Nanobody design against a tail terminator

The target is the tail terminator from Corynebacterium lizhenjunii: MITAIEIVQAGLDGLVHVPVTHHVPRVRPERFVRVDQGPPREITPVADQALVIIQVYAPDDAAGEEWAIETSGLIHGALAHRWFEMGERVFGWEVSQGPHPFPDPDVPDCVRWQLSGTLLFSPTSAG

The starting nanobody, numbered sequentially rather than by an antibody scheme, is: QVQLQESGGGLVQAGGSLRLSCAASGRTSSIEVMGWFRQAPGKEREFVAAIIFIKGRTYDADSVKGRFAISRDNAKNTVYLQMNSLKPEDTAVYYCAASSNPFELFRGSPSAYWGQGTQVTVSS

Computed backbone of the complex, before any changes:
């Protein structure tokens, strides 16, 4: 079984050049992407859907915010228009919320930009 | 509007083979995914197989994996379901479905395009 988080992490690894994590790391990079999900729902025996939340963290300065905006836009465009390039287990992406600022009160020295959507995917191993 | 026509159903002995066809006509340029569902008497309709047109990716239900194969003729807007090693539990009405939206197809949504179905009966 593979999770929506793992699928999206794998797909983003080739797209962005910063760490892509599930949790905020204890030793935080200056820039990173966080992936989270809601509960999966089985649609067919071979297809699940789940809400996926993607958060882009950068330093709270002009360069960091510009980078966060660009990076969240890049991720958004890839999922909205090229979801089929995110991996063979991805069957579709429905945008929920496009990139928007969403501060993290636990990390006040960073800007955070968020986007979300529903991933349609195969949770089972090929074969 | 898209119309789907299934063909190739019939009566076959267990262990036999059938090939189902589904031809799409009408405004077909927006179709991005096609597939097959089946419904046995007294049971819910269930997913069988699908092909997503981008990169030709195919997906099969576990119950038919290794026995059934979905394929597509790009030039004819036709998909096929090759059914081998048929079992009595494969007896059902088989429905073709098509959509511009993979979510609609995999959900079995009424908003997808549906054929009228073709009967497959497997005798022991």
């Amino acid at each position: 079984m593979i999770t929506a988080i793992e699928i999206v992490q794998a797909g983003l690894d080739g797209l962005v050049h910063v760490p892509v994590t599930h949790h905020v790391p204890r030793v935080r990079p200056e820039r990173f992407v966080r992936v989270d999900q809601g509960p999966p729902r089985e649609i067919t025996p071979v297809a699940d859907q789940a809400l996926v939340i993607i958060q882009v963290y950068a330093p709270d300065d002009a360069a960091g915010e510009e980078w966060a905006i660009e990076t969240s836009g890049l991720i958004h465009g890839a999922l909205a228009h090229r979801w089929f390039e995110m991996g063979e287990r991805v069957f579709g992406w429905e945008v929920s919320q496009g990139p928007h600022p969403f501060p993290d009160p636990d990390v006040p020295d960073c800007v955070r930009w968020q986007l979300s959507g529903t991933l349609l995917f195969s949770p089972t191993s090929a074969g | 509007q898209v119309q789907l026509q299934e063909s190739g159903g019939g009566l076959v002995q267990a262990g036999g083979s059938l090939r189902l066809s589904c031809a799409a006509s009408g405004r077909t340029s927006s179709i991005e995914v096609m597939g097959w569902f089946r419904q046995a008497p007294g049971k819910e309709r269930e997913f069988v197989a699908a092909i997503i047109f981008i990169k030709g990716r195919t997906y099969d239900a576990d119950s038919v994996k290794g026995r059934f194969a979905i394929s597509r003729d790009n030039a004819k807007n036709t998909v096929y379901l090759q059914m081998n090693s048929l079992k009595p539990e494969d007896t059902a009405v088989y429905y073709c479905a098509a959509s511009s939206n993979p979510f609609e197809l995999f959900r079995g949504s009424p908003s997808a395009y549906w054929g009228q179905g073709t009967q497959v009966t497997v005798s022991s």

Every structure and outcome here is a computed prediction, and none has been measured.

Trial 1. For I54W+P102L+F106L, the predicted change in binding is a decrease. The substitutions enlarge a side chain in the binder's CDR2 and replace a proline and an aromatic ring in CDR3 with leucines. Neither design has a reliable placement on the target, so contacts cannot explain the difference. The starting sequence remains the incumbent, the best design so far.

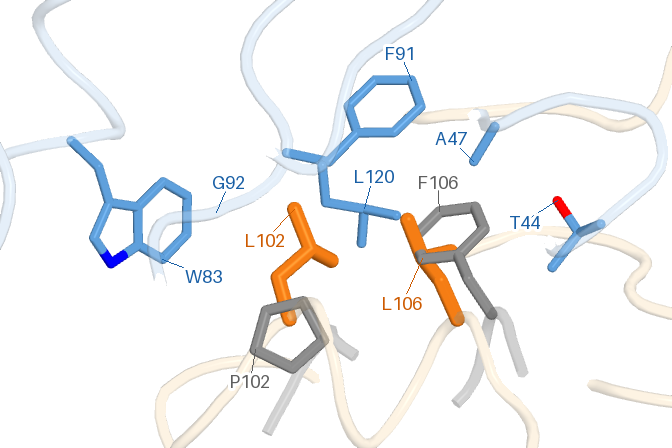
Binder substitutions F106L and P102L near target W83, F91 and L120, with old side chains gray, new ones orange and target residues blue. Each close-up shows one of several predicted models, with close polar atoms joined by dashes; some don't hold up in repeat predictions, and the text doesn't count them.

Trial 2. Set against the incumbent, T58A is predicted to outperform it by a wide margin. The binder now takes up a defined position, although its A58, in CDR2, makes no consistent contact with the target. The benefit may be indirect, perhaps through the way a smaller side chain lets the loop settle. T58A is carried forward.

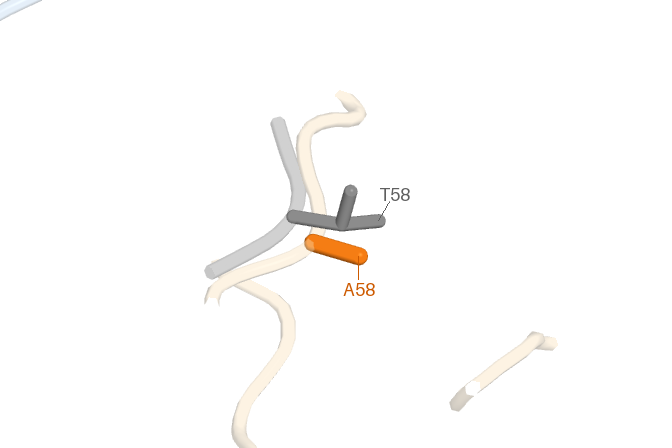
Binder substitution T58A, with no target residue close enough to be drawn.

Trial 3. For binding to the target, I54V+R57I+L105V is predicted to be roughly inconsequential. In the binder's CDR2, valine 54 rests against target F84 as isoleucine did, while the uncharged I57 gives up arginine's salt bridge to target E88. Binder K55 gains a hydrogen bond to that glutamate's backbone, which may compensate. CDR3 position 105 has no lasting contact in either form. The incumbent stays.

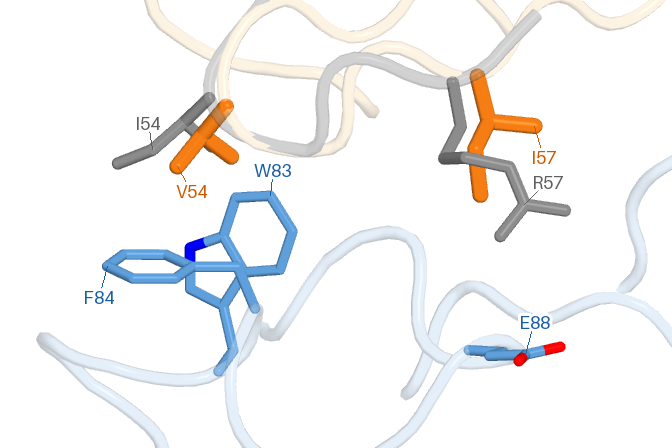
Binder substitutions I54V and R57I beside target W83, F84 and E88.

Trial 4. As for Y59R+F103R+F106I, the binder ends up with far weaker predicted binding and no dependable pose. Three of its aromatic rings go at once. Y59 in CDR2 lay against target F91; in CDR3, F103 covered target G92, W93, E94 and T118 to L120, and F106 met target T44, A47, F91 and L120. Arginine is probably a poor match for this largely nonpolar surface, but the blame cannot be apportioned. The set is discarded.

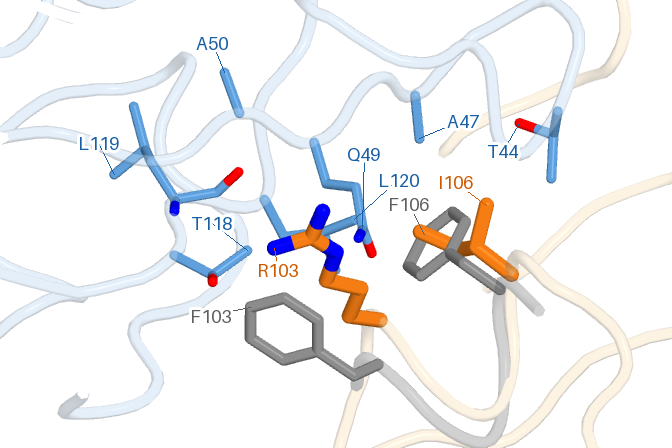
Binder substitutions F103R and F106I, overlaid on the earlier design's pose, near target T44, A47, T118 and L120.

Trial 5. With K55Y, the computed change in binding is a large increase. The binder's CDR2 lysine hydrogen-bonded to the backbone of target G87 and V90. Tyrosine keeps both bonds, adds one to the backbone of target F84, and packs against target F84, G87, E88 and V90. A broad ring with a polar tip seems well suited to this end of a helix and the loop beyond, where nonpolar surface adjoins exposed backbone. Elsewhere, binder F47 gains contact with target P45, and binder Y59 with target V46 and the E88 backbone, while binder F103 leaves target L119. K55Y is kept.

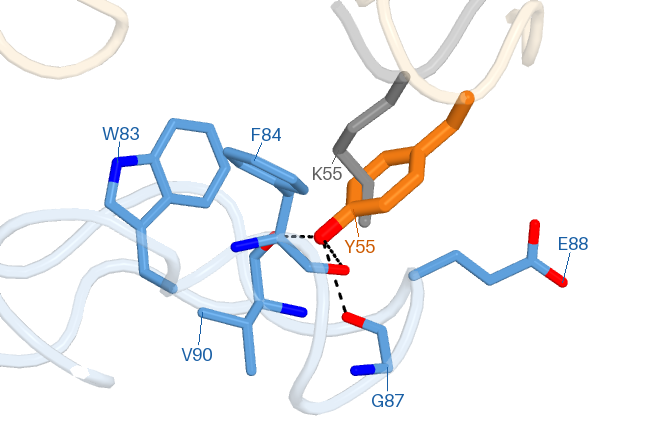
Binder substitution K55Y among target F84, G87, E88 and V90.

Trial 6. Compared with the incumbent, M34S+R57K+G108Q is predicted to outperform it. Binder K57 preserves the salt bridge to target E88 but loses arginine's packing against it, and binder F106 loses contact with target V46. Positions 34 in CDR1 and 108 in CDR3 do not steadily touch the target before or after. The contacts therefore leave the gain unexplained, and no single substitution can claim it. All three enter the incumbent.

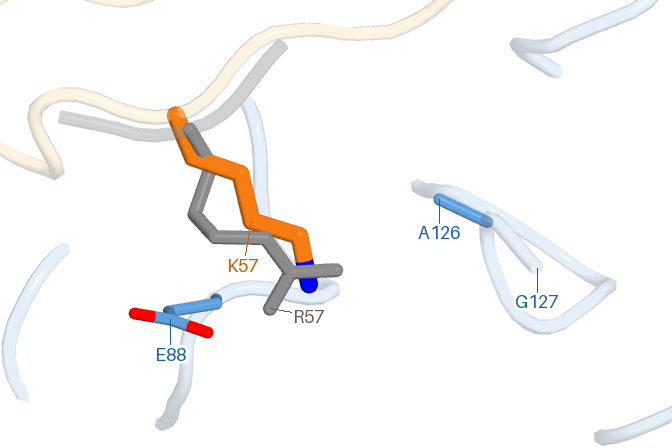
Binder substitution R57K with target E88, A126 and G127.

Trial 7. For binding to the target, A58I+Y59F+P102R is predicted to be very harmful, and no reliable pose remains. Binder A58 only grazed target A126. Binder Y59 packed against target V46 and F91 and hydrogen-bonded to the E88 backbone, a bond that may need the hydroxyl phenylalanine lacks. Binder P102 sat against target W83 and F91, where a long, charged arginine plausibly fits less well than a compact ring. Any of the three could contribute, and none is retained.

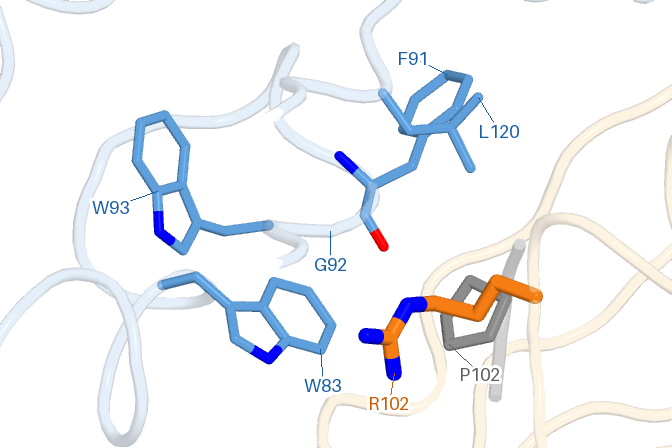
Binder substitution P102R near target W83, F91 and W93.

Trial 8. As for Y59M+F103I+F106W, the binder is expected to bind far worse, again without a settled pose. Two of its rings become aliphatic side chains: the one at 59, which met target V46 and F91, and the one at 103, which lay across the target's strands. The third, at 106, grows bulkier beside target T44, A47, F91 and L120. All the replacements are hydrophobic, which suggests that shape matters too. The incumbent stands.

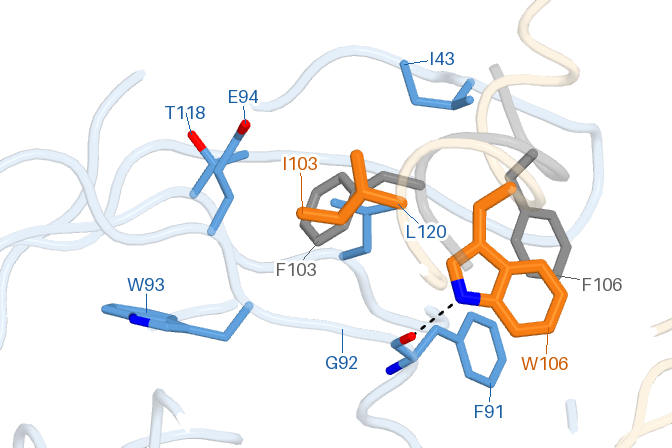
Binder substitutions F106W and F103I near target F91, W93, T118 and L120.

Trial 9. For F103N, the modelled change in binding is a large decrease. The binder's phenylalanine spanned target G92, W93, E94, T118 and L120, whereas asparagine reaches only L120. Binder Y55 also loses its packing against target V90. Glycine leaves room on a strand for a flat ring to lie close, and a short polar amide probably cannot fill that space. F103 stays.

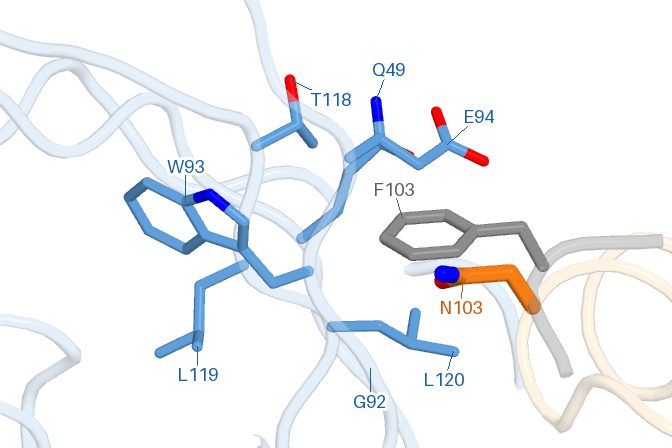
Binder substitution F103N over target G92, W93, E94, T118 and L120.

Trial 10. Relative to the incumbent, Y55N is predicted to underperform it badly. The binder's tyrosine packed along target F84, G87, E88 and V90 and bonded to the backbone there; asparagine merely brushes F84. Binder F47 also parts from target P45. An amide can form hydrogen bonds, but here it apparently lacks the reach and surface of the ring. The substitution is dropped.

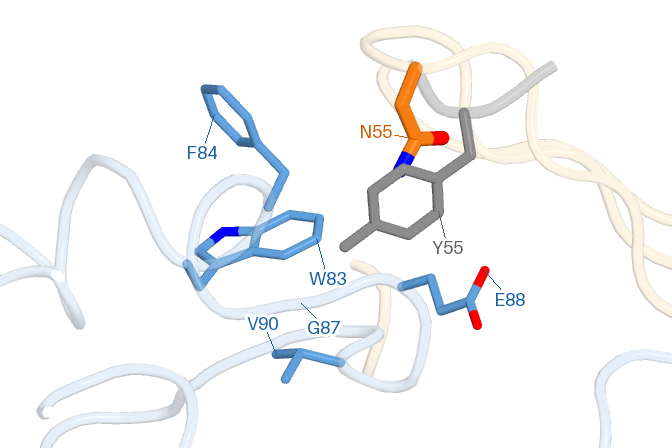
Binder substitution Y55N beside target F84, G87, E88 and V90.

Trial 11. For binding to the target, Y55F+P102Y+R107T is computed to be severely harmful, leaving the binder's position uncertain. Binder position 55 loses the hydroxyl available for bonding to the target backbone, and 102 gains bulk against target W83 and F91. In CDR3, short, neutral threonine replaces an arginine that formed a hydrogen bond with target Q49 and a salt bridge with target E94. Each is a plausible cost, though this trial cannot separate them. The incumbent is unchanged.

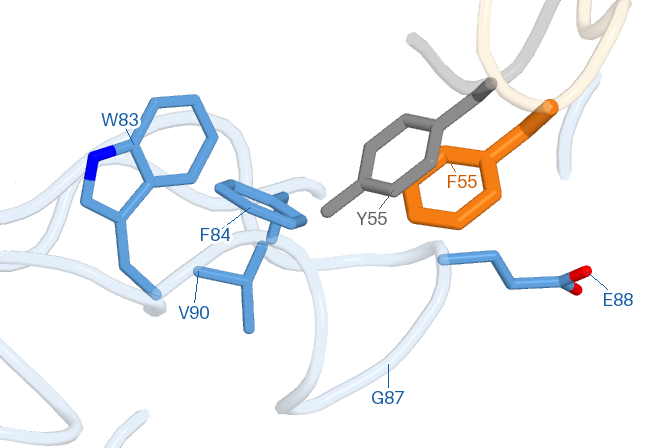
Binder substitution Y55F near target W83, F84, G87 and V90.

Trial 12. As for Y55K+A58I+Y59I, the binder ends up binding worse in the prediction. Its K55 retains only packing against target F84, and I58 makes no steady contact. Its I59 still meets target V46 and F91 but loses the bond to the E88 backbone. Binder K57 picks up that bond and touches target F91, and binder F103 regains target L119. However, binder F47, P102 and F106 lose target P45, F91 and T44, respectively. The new contacts seem not to make up for those lost, and the set is rejected.

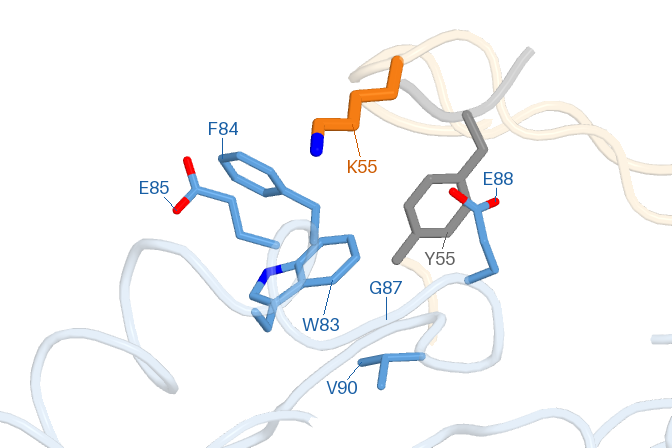
Binder substitution Y55K near target F84, G87, E88 and V90.

Trial 13. With Y59V, the predicted change in binding is a steep decrease. The binder's valine still packs against target V46 and F91, but the hydrogen bond to the E88 backbone goes. Binder K57 and F103 gain the same contacts as in trial 12, while binder Y55 loses packing against target G87 and E88, and binder F47 against target P45. Y59 thus appears to help seat its neighbors as well as making its own bond. The contacts do not explain why this loss exceeds that of trial 12. Y59 is retained.

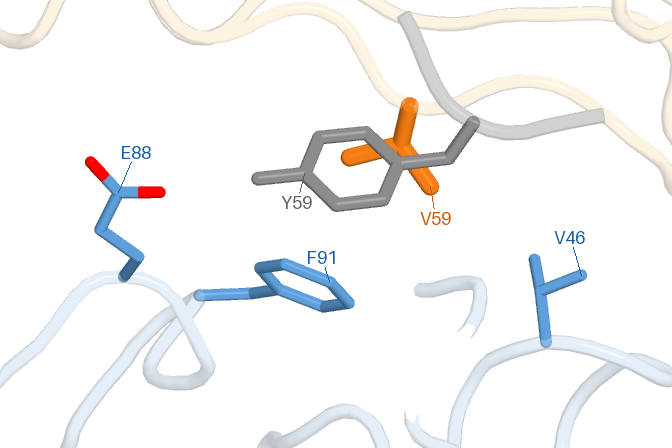
Binder substitution Y59V beside target V46, E88 and F91.

Trial 14. Against the incumbent, I52M+Y55W+P102I is predicted to underperform it greatly, with no trustworthy pose. Binder I52 in CDR2 and P102 in CDR3 both pressed against target F91, and their replacements are more flexible and differently shaped. At binder position 55, tryptophan is larger than tyrosine and places its hydrogen-bond donor elsewhere. A close fit may be disturbed at any of these sites. None is carried forward.

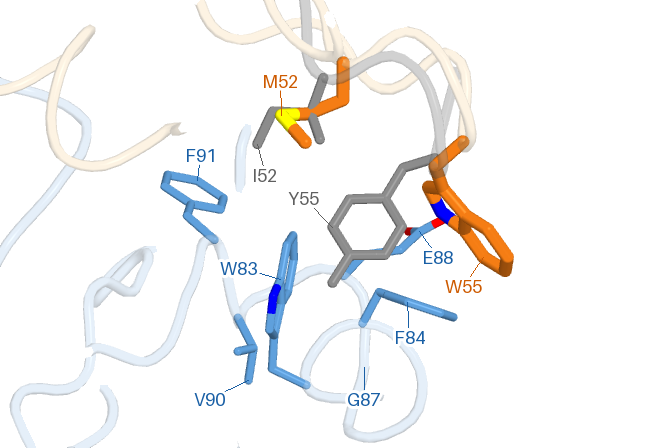
Binder substitutions Y55W and I52M, overlaid on the earlier design's pose, near target F84, G87, V90 and F91.

Trial 15. For binding to the target, F103H is predicted to be highly harmful, and the binder no longer has a well-defined placement. Histidine keeps a flat ring at the position that covered target G92, W93, E94, T118 and L120, but it is smaller and more polar. Together with F103N, this suggests that the patch favors a broad, nonpolar face. Phenylalanine remains.

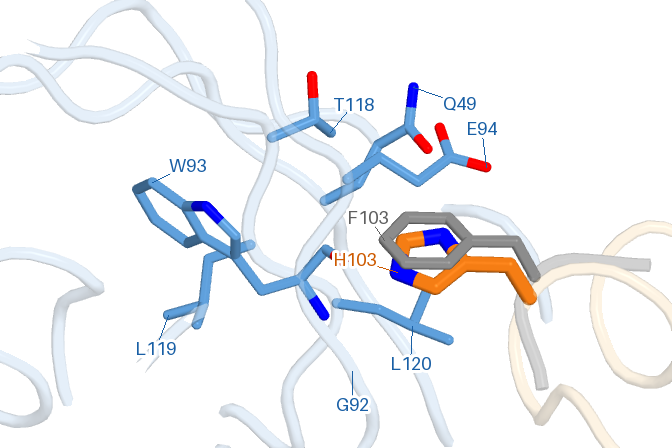
Binder substitution F103H near target G92, W93, E94, T118 and L120.

Trial 16. As for Y55D, the binder ends up with much weaker expected binding. Aspartate holds none of tyrosine's contacts with target F84, G87, E88 and V90, and binder I52 loses target F91. A short carboxylate cannot donate hydrogen bonds to backbone carbonyls and may be repelled by target E88. Since neutral asparagine also fares poorly, charge is unlikely to be the whole reason. The incumbent holds.

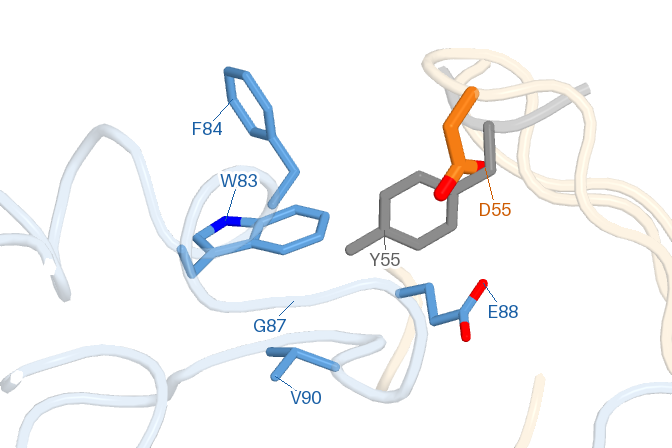
Binder substitution Y55D near target F84, G87, E88 and V90.

The best design overall is that of trial 6, which carries M34S+K55Y+R57K+T58A+G108Q. It is predicted to bind far better than the starting nanobody, through a confidently modelled interface.

Its sequence is: QVQLQESGGGLVQAGGSLRLSCAASGRTSSIEVSGWFRQAPGKEREFVAAIIFIYGKAYDADSVKGRFAISRDNAKNTVYLQMNSLKPEDTAVYYCAASSNPFELFRQSPSAYWGQGTQVTVSS

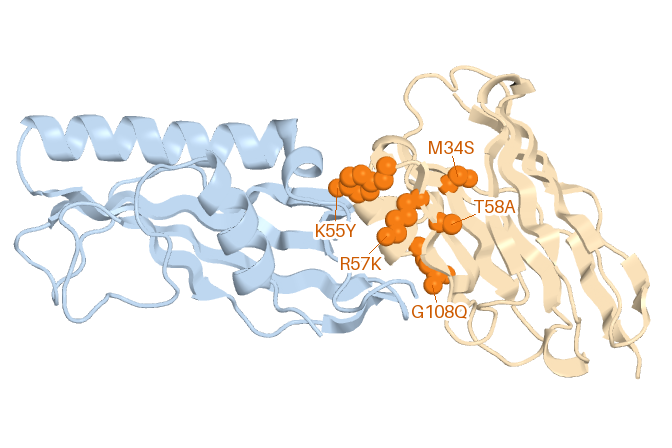
The whole final complex, with the target pale blue, the binder pale orange and the side chains that differ from the start as orange spheres.

The predictions favor a binder that lays aromatic rings on this target's strands and bonds to the exposed backbone nearby. Single substitutions support three binder positions most directly: tyrosine at 55 for the stretch from target F84 to V90, tyrosine at 59 for target V46, F91 and the E88 backbone, and phenylalanine at 103 for the surface around target G92 and L120. Alanine is also favored over threonine at binder position 58, apparently for an indirect reason.

Other preferences rest on contacts and combined substitutions, and are less certain. Binder I52, P102 and F106 surround target F91 with nonpolar side chains, binder I54 meets target F84, and the binder's framework F47 covers target T44 to V46. Positive charges at binder positions 57 and 107 pair with target E88 and E94, although the first can be lost in a set with little predicted effect. The predictions advise against short polar or acidic residues at binder position 55, a small aliphatic residue such as valine at 59, polar residues at 103, and reshaping several of these packed side chains at once.